User: The target is the bacterial very short patch repair endonuclease.

Target sequence: MADIFSKEKRHEIMSRIRNKDTKIEIKVRNWLFHHGIRYRKNYEKVTGKPDIVITKYKIAIFVHGCFWHAHENCKLCRFPKTQVEFWKEKLERNKERDIRIIQDLTKDGWNVFVLWECQVENNFDETMNSLLENILKIKAEHEKT

Starting minibinder: MKKRSYDELFEELKRLYGEEYSDMDLFYITNVLINENLSGYDMESPEMKELIKEIAEFFRSKQ

Here is the predicted structure of the unmutated complex.
């Protein structure tokens, strides 16, 4: 029995990879829409171009692929068993931009939220209900003025 | 035909393709191949070489 890797299988794999981030973002955006949250997507006027922005309340939401953003202690992002400290340092350099963006936004008065791929896929209801609770608190504080 | 562990696959890809792909490229390639259950395939077949190339190109484009 020979395991032959086909062109069709390659196409299916690449399709899954190219579409993953889009599917996660759409799932989050649809949920927010159906729960009455008005937002702007991919808002380029805000530092770091957050995936979802609620400008009235200065809320910035990033939807992070666990693989791309090197989510710590996550099964979706595995490291070689050898050279663990080397890989941690290399991926922390890749994360430095993410950290700086969040710090800059926070300094400018933004309420920043990060939703991880694994949270959206494995704990969706809990993740989104927690996010909504925080959004509603921010709206309530804003409307007191 | 032999399924490889994560570390076995990473080291094999580094041996075969380390001059063409950075360690970061090989990190992404290895993770995709493991997650798609491809650790038992021939890493030098034409279609596998093309998959490896496409994975590397995709993740490079997102940097």
């Amino acid at each position: 029995m020979a395991d032959i890797f086909s062109k069709e299988k390659r196409h299916e794999i690449m399709s899954r990879i190219r579409n993953k981030d889009t599917k996660i973002e759409i799932k989050v955006r649809n949920w927010l829409f159906h729960h009455g949250i008005r937002y702007r997507k991919n808002y380029e006027k805000v530092t770091g171009k957050p995936d979802i922005v609620i400008t009235k309340y200065k809320i910035a939401i990033f939807v992070h692929g666990c693989f791309w953003h090197a989510h710590e202690n996550c099964k979706l992002c595995r490291f070689p068993k050898t050279q663990v400290e080397f890989w941690k340092e290399k991926l922390e350099r890749n994360k430095e931009r993410d950290i700086r963006i969040i710090q800059d936004l926070t300094k400018d008065g933004w309420n920043v939220f990060v939703l991880w791929e694994c949270q959206v896929e494995n704990n969706f209801d809990e993740t989104m209900n927690s996010l909504l609770e925080n959004i509603l608190k921010i709206k309530a504080e804003h409307e007191k003025t | 035909m032999k399924k490889r562990s994560y570390d076995e696959l990473f080291e094999e890809l580094k041996r075969l393709y380390g001059e063409e792909y950075s360690d970061m490229d090989l990190f992404y390639i290895t993770n995709v191949l493991i997650n798609e259950n491809l650790s038992g395939y021939d890493m030098e077949s034409p279609e596998m070489k093309e998959l490896i190339k496409e994975i590397a190109e995709f993740f490079r484009s997102k940097q």

Model: All structures and binding effects here are predictions from modelled interfaces, not measurements.

User: The first mutant has isoleucine in place of the binder's Tyr6 and tryptophan in place of Asp23. Tyr6 lies against the target's Arg78, Phe79 and Pro80 and hydrogen-bonds to the Arg78 backbone, while Asp23 touches Trp87. What happens?

Model: Computed binding is about level with the starting design, which remains the running best. Ile6 keeps only Arg78, while Trp23 meets the target's Gln83 and Phe86. A loss at one site may offset a gain at the other.

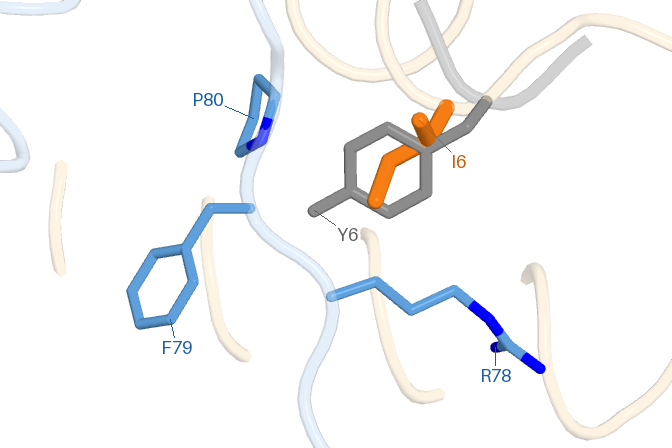
Isoleucine in place of Tyr6 by the target's Arg78, Phe79 and Pro80, with the old side chain gray, the new one orange and target residues blue. Here and below, any dashes link polar atoms that lie close in one sampled model; the description keeps to bonds found in a majority of the models.

User: What about leucine in place of Tyr41? This binder loop residue touches the target's Asp3, Ile4 and Phe5 and hydrogen-bonds to Lys9.

Model: Predicted binding hardly moves, so the change is not kept. Leu41 touches only Phe5, suggesting that nonpolar contact with that ring matters more than the hydrogen bond.

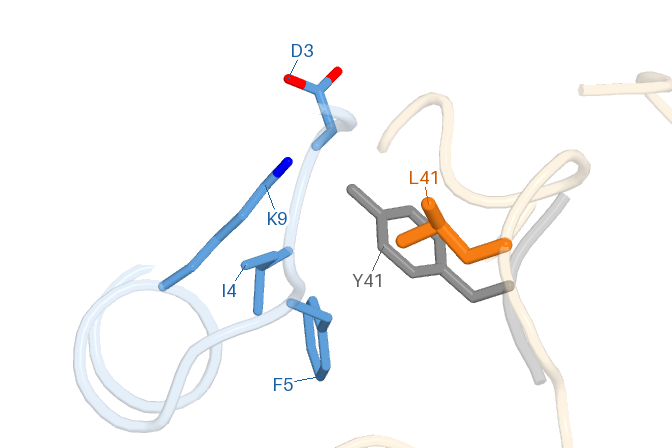
Leucine in place of Tyr41, with the target's Asp3, Ile4, Phe5 and Lys9.

User: Next come tyrosine in place of Asp7 and isoleucine in place of Phe59. Asp7 hydrogen-bonds to the backbone of the target's Lys81, and Phe59 contacts Ile17, Phe67 and Trp68.

Model: Computed binding stays much the same, and neither is kept. Tyr7 only grazes Pro80 and Thr82, and Ile59 retains just Trp68. The binder's Met24 now reaches Trp68 and its Ile55 reaches Ile17, which may compensate.

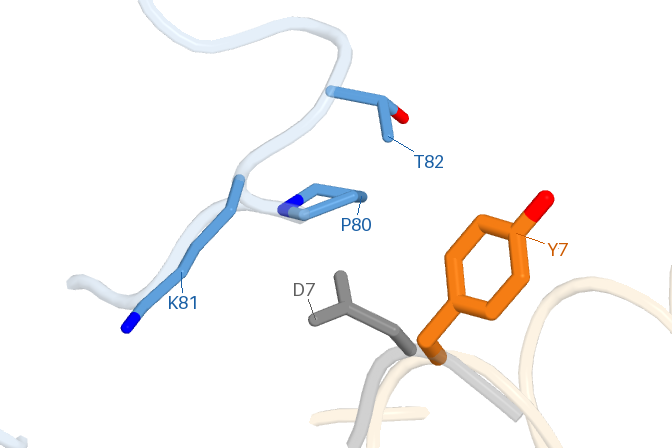
Tyrosine in place of Asp7, with the target's Pro80, Lys81 and Thr82.

User: And tyrosine in place of Glu54 with isoleucine in place of Lys62? In the binder's third helix, Glu54 forms a salt bridge with the target's Arg10 and touches Met14. Lys62 forms one with Asp21 and touches Trp68.

Model: This mutant is predicted to bind more weakly and is set aside. Tyr54 contacts Met14 and Ile17 and hydrogen-bonds to Arg18, and Ile62 still touches Trp68. Both salt bridges are gone, a plausible cost, though neither change can be blamed alone.

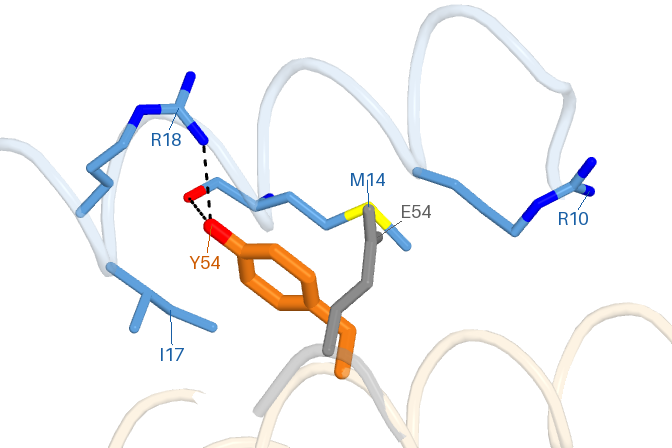
Tyrosine in place of Glu54, with the target's Arg10, Met14, Ile17 and Arg18.

User: Suppose tryptophan goes in place of Asp7, which holds the target's Lys81 backbone, and tyrosine in place of Phe59, beside Ile17, Phe67 and Trp68.

Model: Computed binding goes up, and this mutant becomes the running best. Trp7 lies along the target's Phe79, Pro80 and Lys81, without the backbone hydrogen bond. Tyr59 stays against Phe67 and Trp68 but leaves Ile17. Either broader loop coverage or a better-suited ring at position 59 could be responsible.

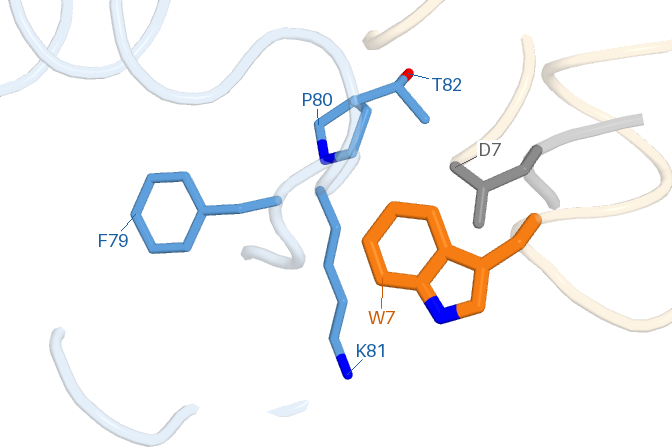
Tryptophan in place of Asp7, with the target's Phe79, Pro80, Lys81 and Thr82.

User: How does aspartate fare in place of Asn31, which sits in the binder's second helix against the target's Phe67?

Model: Predicted binding falls sharply, and the change is dropped. No reliable bound arrangement emerges, so new contacts cannot be described. Aspartate has nearly the same shape as asparagine, so the likely trouble is burying a charge beside an aromatic ring, or losing the amide's ability to donate hydrogen bonds.

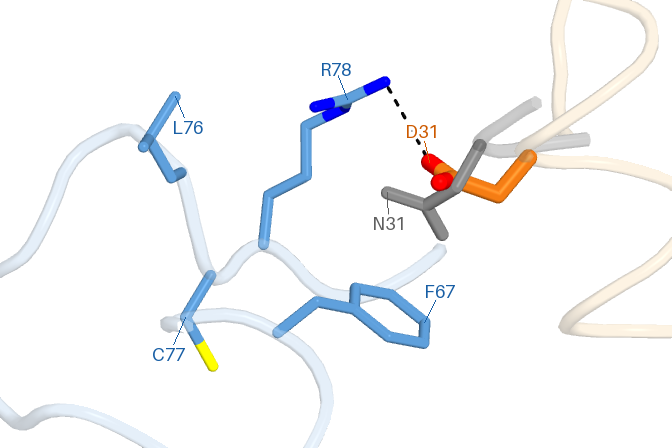
Aspartate in place of Asn31, with the target's Phe67, Leu76, Cys77 and Arg78.

User: In the same helix, Tyr28 contacts the target's Phe67 and Trp68. What does isoleucine in place of Tyr28 do?

Model: The mutant is predicted to bind far more weakly, so tyrosine stays. Ile28 keeps Trp68 but loses Phe67, and the binder's Tyr6 and Phe10 lose Arg78 and Pro80, respectively. A short, branched side chain probably cannot span both rings, and the binder may sit differently as a result.

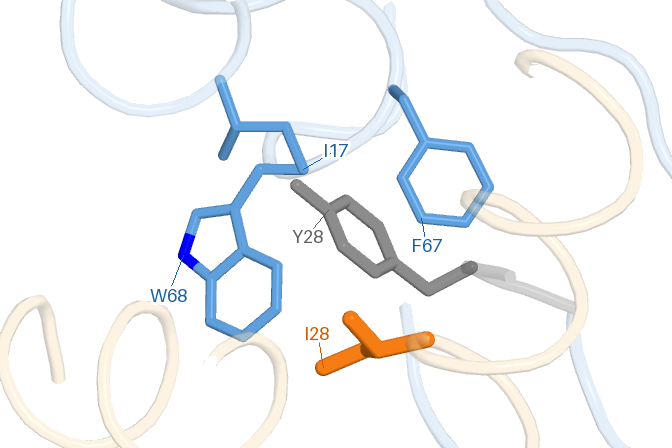
Isoleucine in place of Tyr28, with the target's Ile17, Phe67 and Trp68.

User: What of arginine in place of Ile55, which in the running best rests against the target's Ile17?

Model: Computed binding goes down steeply, with no dependable model of the complex, and Ile55 is retained. Arginine presumably spoils a nonpolar contact while bringing positive charge near the target's Arg18.

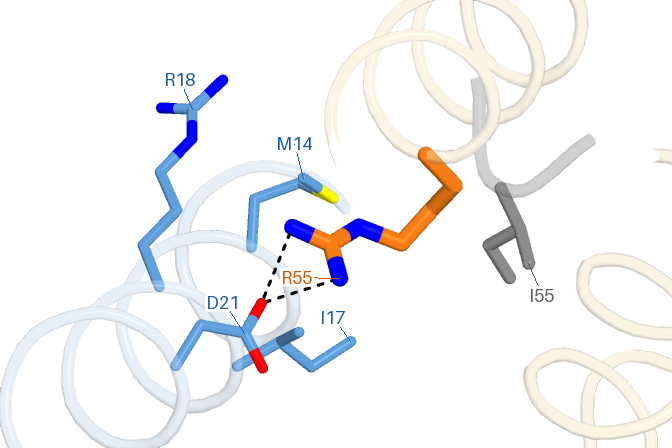
Arginine in place of Ile55, with the target's Met14, Ile17, Arg18 and Asp21.

User: Now take arginine in place of Met24 and phenylalanine in place of Ile34. Met24 touches the target's Phe86 and Trp87, while Ile34 just brushes Arg78.

Model: The pair is predicted to bind more weakly and is not kept. Phe34 makes fuller contact with Arg78, but Arg24 leaves the aromatic rings and lies near the target's Arg93. Charge repulsion is a reasonable suspect, although the two changes are not tested separately.

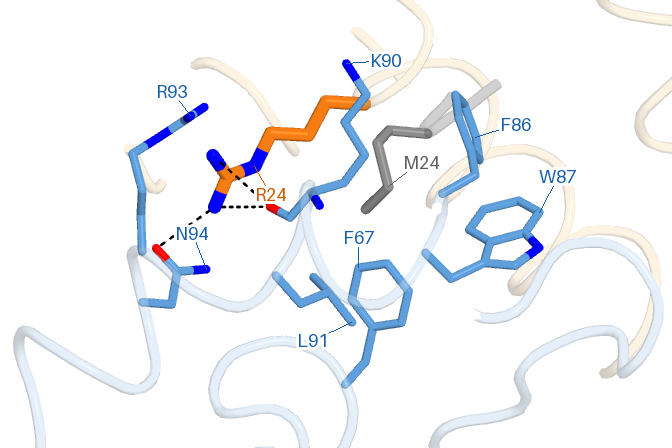
Arginine in place of Met24, with target residues including Phe86, Trp87, Lys90 and Arg93.

User: The binder's Phe58 lies against the target's Ile17 and Arg18. Does glutamate in place of Phe58 make a difference?

Model: Computed binding goes down, so phenylalanine stays. Glu58 touches Arg18 without forming a salt bridge, and it loses Ile17. A nearby opposite charge apparently does not repay the lost hydrophobic contact.

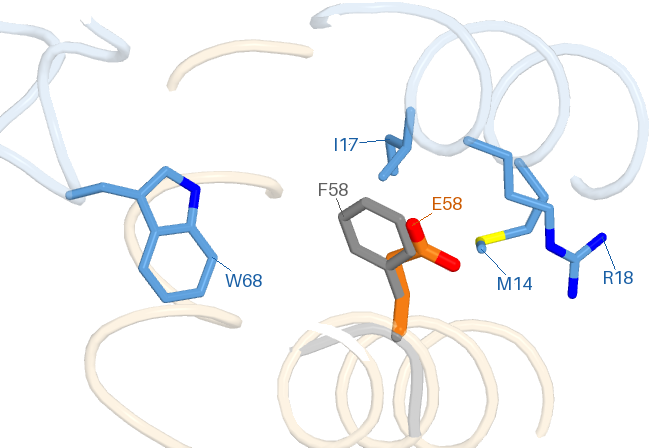
Glutamate in place of Phe58, with the target's Met14, Ile17, Arg18 and Trp68.

User: How about aspartate in place of Tyr41, which currently touches the target's Phe5 and hydrogen-bonds to Lys9?

Model: Much weaker binding is predicted, and the running best stands. Asp41 scarcely reaches Phe5, and the binder's first helix loses contacts with Arg78 and Pro80. Since leucine is tolerated here, the position seems to need nonpolar bulk against Phe5, which a short, charged side chain cannot supply.

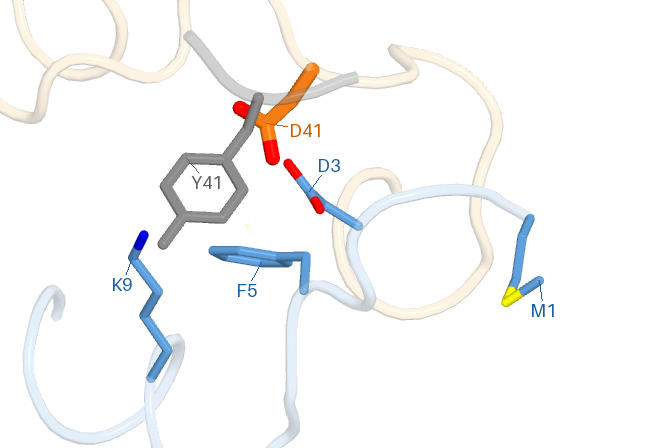
Aspartate in place of Tyr41, with the target's Met1, Asp3, Phe5 and Lys9.

User: And glycine in place of Glu54? The glutamate now forms salt bridges with the target's Arg10 and Arg18 and touches Met14.

Model: Computed binding is essentially unchanged, and Glu54 stays. Gly54 has only marginal contact with Met14. The salt bridges may be worth little because water competes for exposed charges. That hints that the earlier double mutant suffers from losing Lys62 or from the bulk of Tyr54.

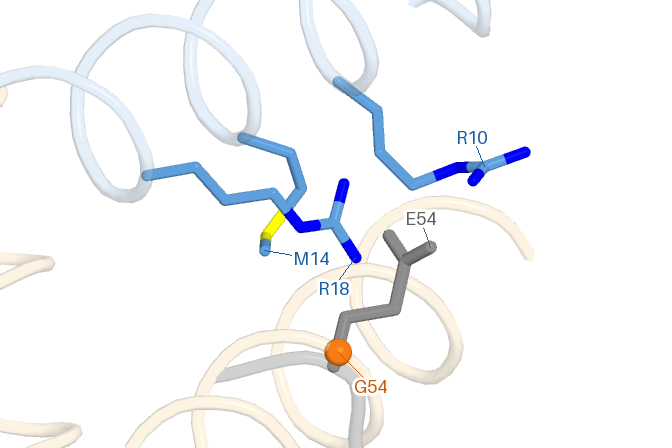
Glycine in place of Glu54, with the target's Arg10, Met14 and Arg18.

User: What happens with asparagine in place of Phe27, a second-helix residue that contacts the target's Phe79 and Pro80?

Model: This mutant is predicted to bind more tightly and becomes the running best. Asn27 touches Pro80 and Trp87, and the binder's Asp23 regains Trp87, though Tyr6 loses its hydrogen bond to the Arg78 backbone. A smaller side chain may let the helix settle against Trp87, but the contacts do not clearly explain the gain.

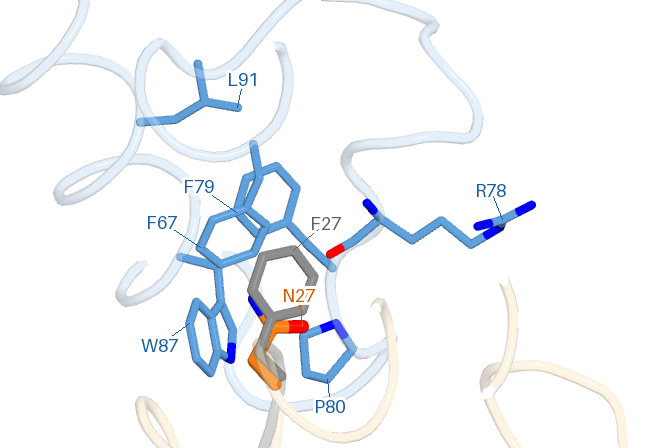
Asparagine in place of Phe27, with target residues including Phe79, Pro80 and Trp87.

User: Next is threonine in place of Ser5, a binder loop residue with no lasting target contact.

Model: Predicted binding holds steady, so serine is retained. Thr5 makes no consistent contact either, as might be expected of a similar side chain away from the interface.

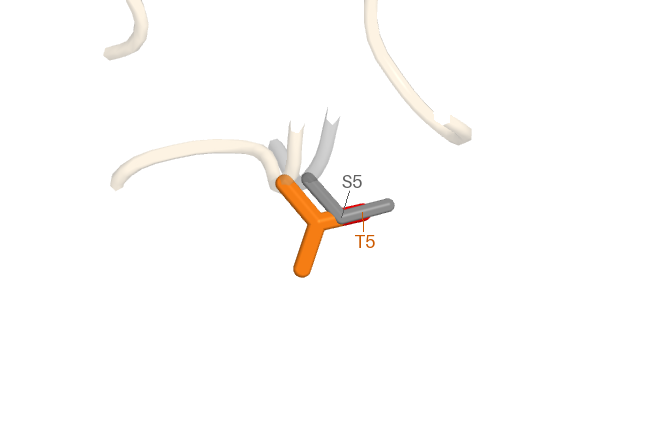
Threonine in place of Ser5, with no target residue near enough to be drawn.

User: What about glutamine in place of Tyr6, which still lies along the target's Arg78, Phe79 and Pro80?

Model: Computed binding goes down, and tyrosine stays. Gln6 touches only Arg78, so lost cover over Phe79 and Pro80 is a likely cause. Isoleucine loses the same contacts without a net penalty, but it is nonpolar and comes paired with Trp23, either of which might cushion the loss.

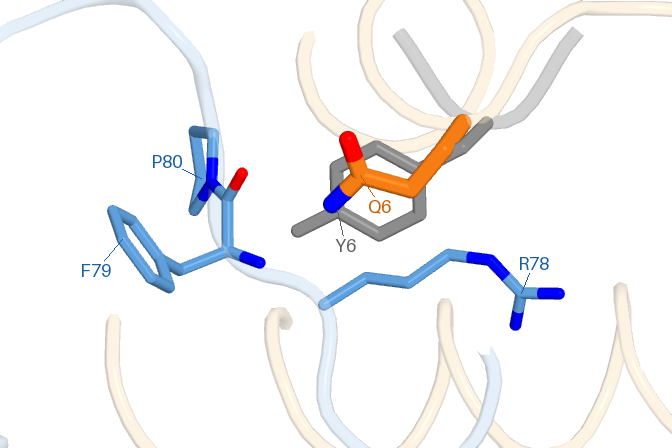
Glutamine in place of Tyr6, with the target's Arg78, Phe79 and Pro80.

User: And aspartate in place of Trp7? That restores the starting residue where tryptophan contacts the target's Phe79, Pro80 and Lys81.

Model: The mutant is predicted to bind more tightly and takes over as the running best. Asp7 hydrogen-bonds to the Lys81 backbone and forms a salt bridge with its side chain, a pairing that seems to suit this loop better than bulk. This points to Tyr59 as the source of the earlier gain, though Asn27 has since altered the surroundings.

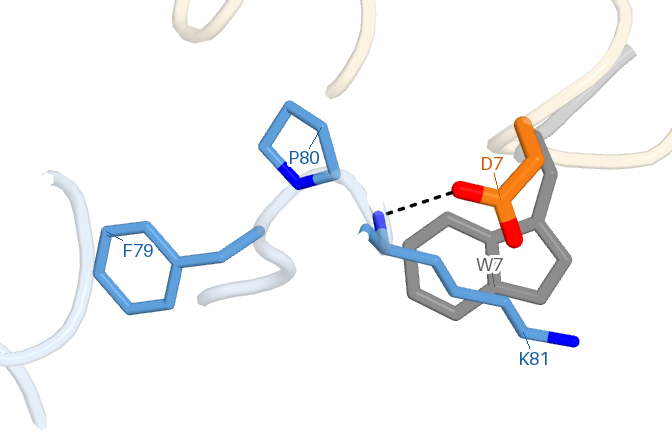
Aspartate in place of Trp7, with the target's Phe79, Pro80 and Lys81.

User: Which design is best overall?

Model: That last mutant, with asparagine in place of Phe27 and tyrosine in place of Phe59. It is predicted to bind far more tightly than the starting design, with a confidently modelled interface.

Final sequence: MKKRSYDELFEELKRLYGEEYSDMDLNYITNVLINENLSGYDMESPEMKELIKEIAEFYRSKQ

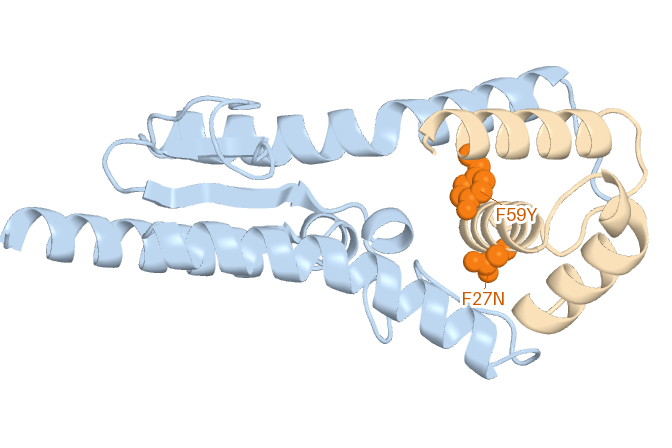
The final complex, with the target pale blue, the binder pale orange and the side chains that differ from the start as orange spheres.

User: What does this target want from a binder?

Model: The predictions favor hydrophobic cover for the target's N-terminal region: tyrosine or leucine at binder position 41 against Phe5, and Ile55 and Phe58 near Ile17. The binder's Leu38 and Leu51 also cover this region but are untested. At the target's Phe67 and Trp68, they favor tyrosines at binder positions 28 and 59, with a neutral Asn31 beside Phe67.

Along the target's loop from Arg78 to Lys81, they favor the binder's Tyr6 ring and Asp7 paired with Lys81. Near the target's Trp87, asparagine is preferred to phenylalanine at position 27. Met24 and Lys62 look worth keeping, though the evidence comes only from paired changes, while Glu54 appears dispensable.

The main thing to avoid is charge at nonpolar contacts, as with aspartate at binder position 31 or 41, arginine at 55 or glutamate at 58. Trading the ring for isoleucine at 28 or glutamine at 6 also lowers predicted binding.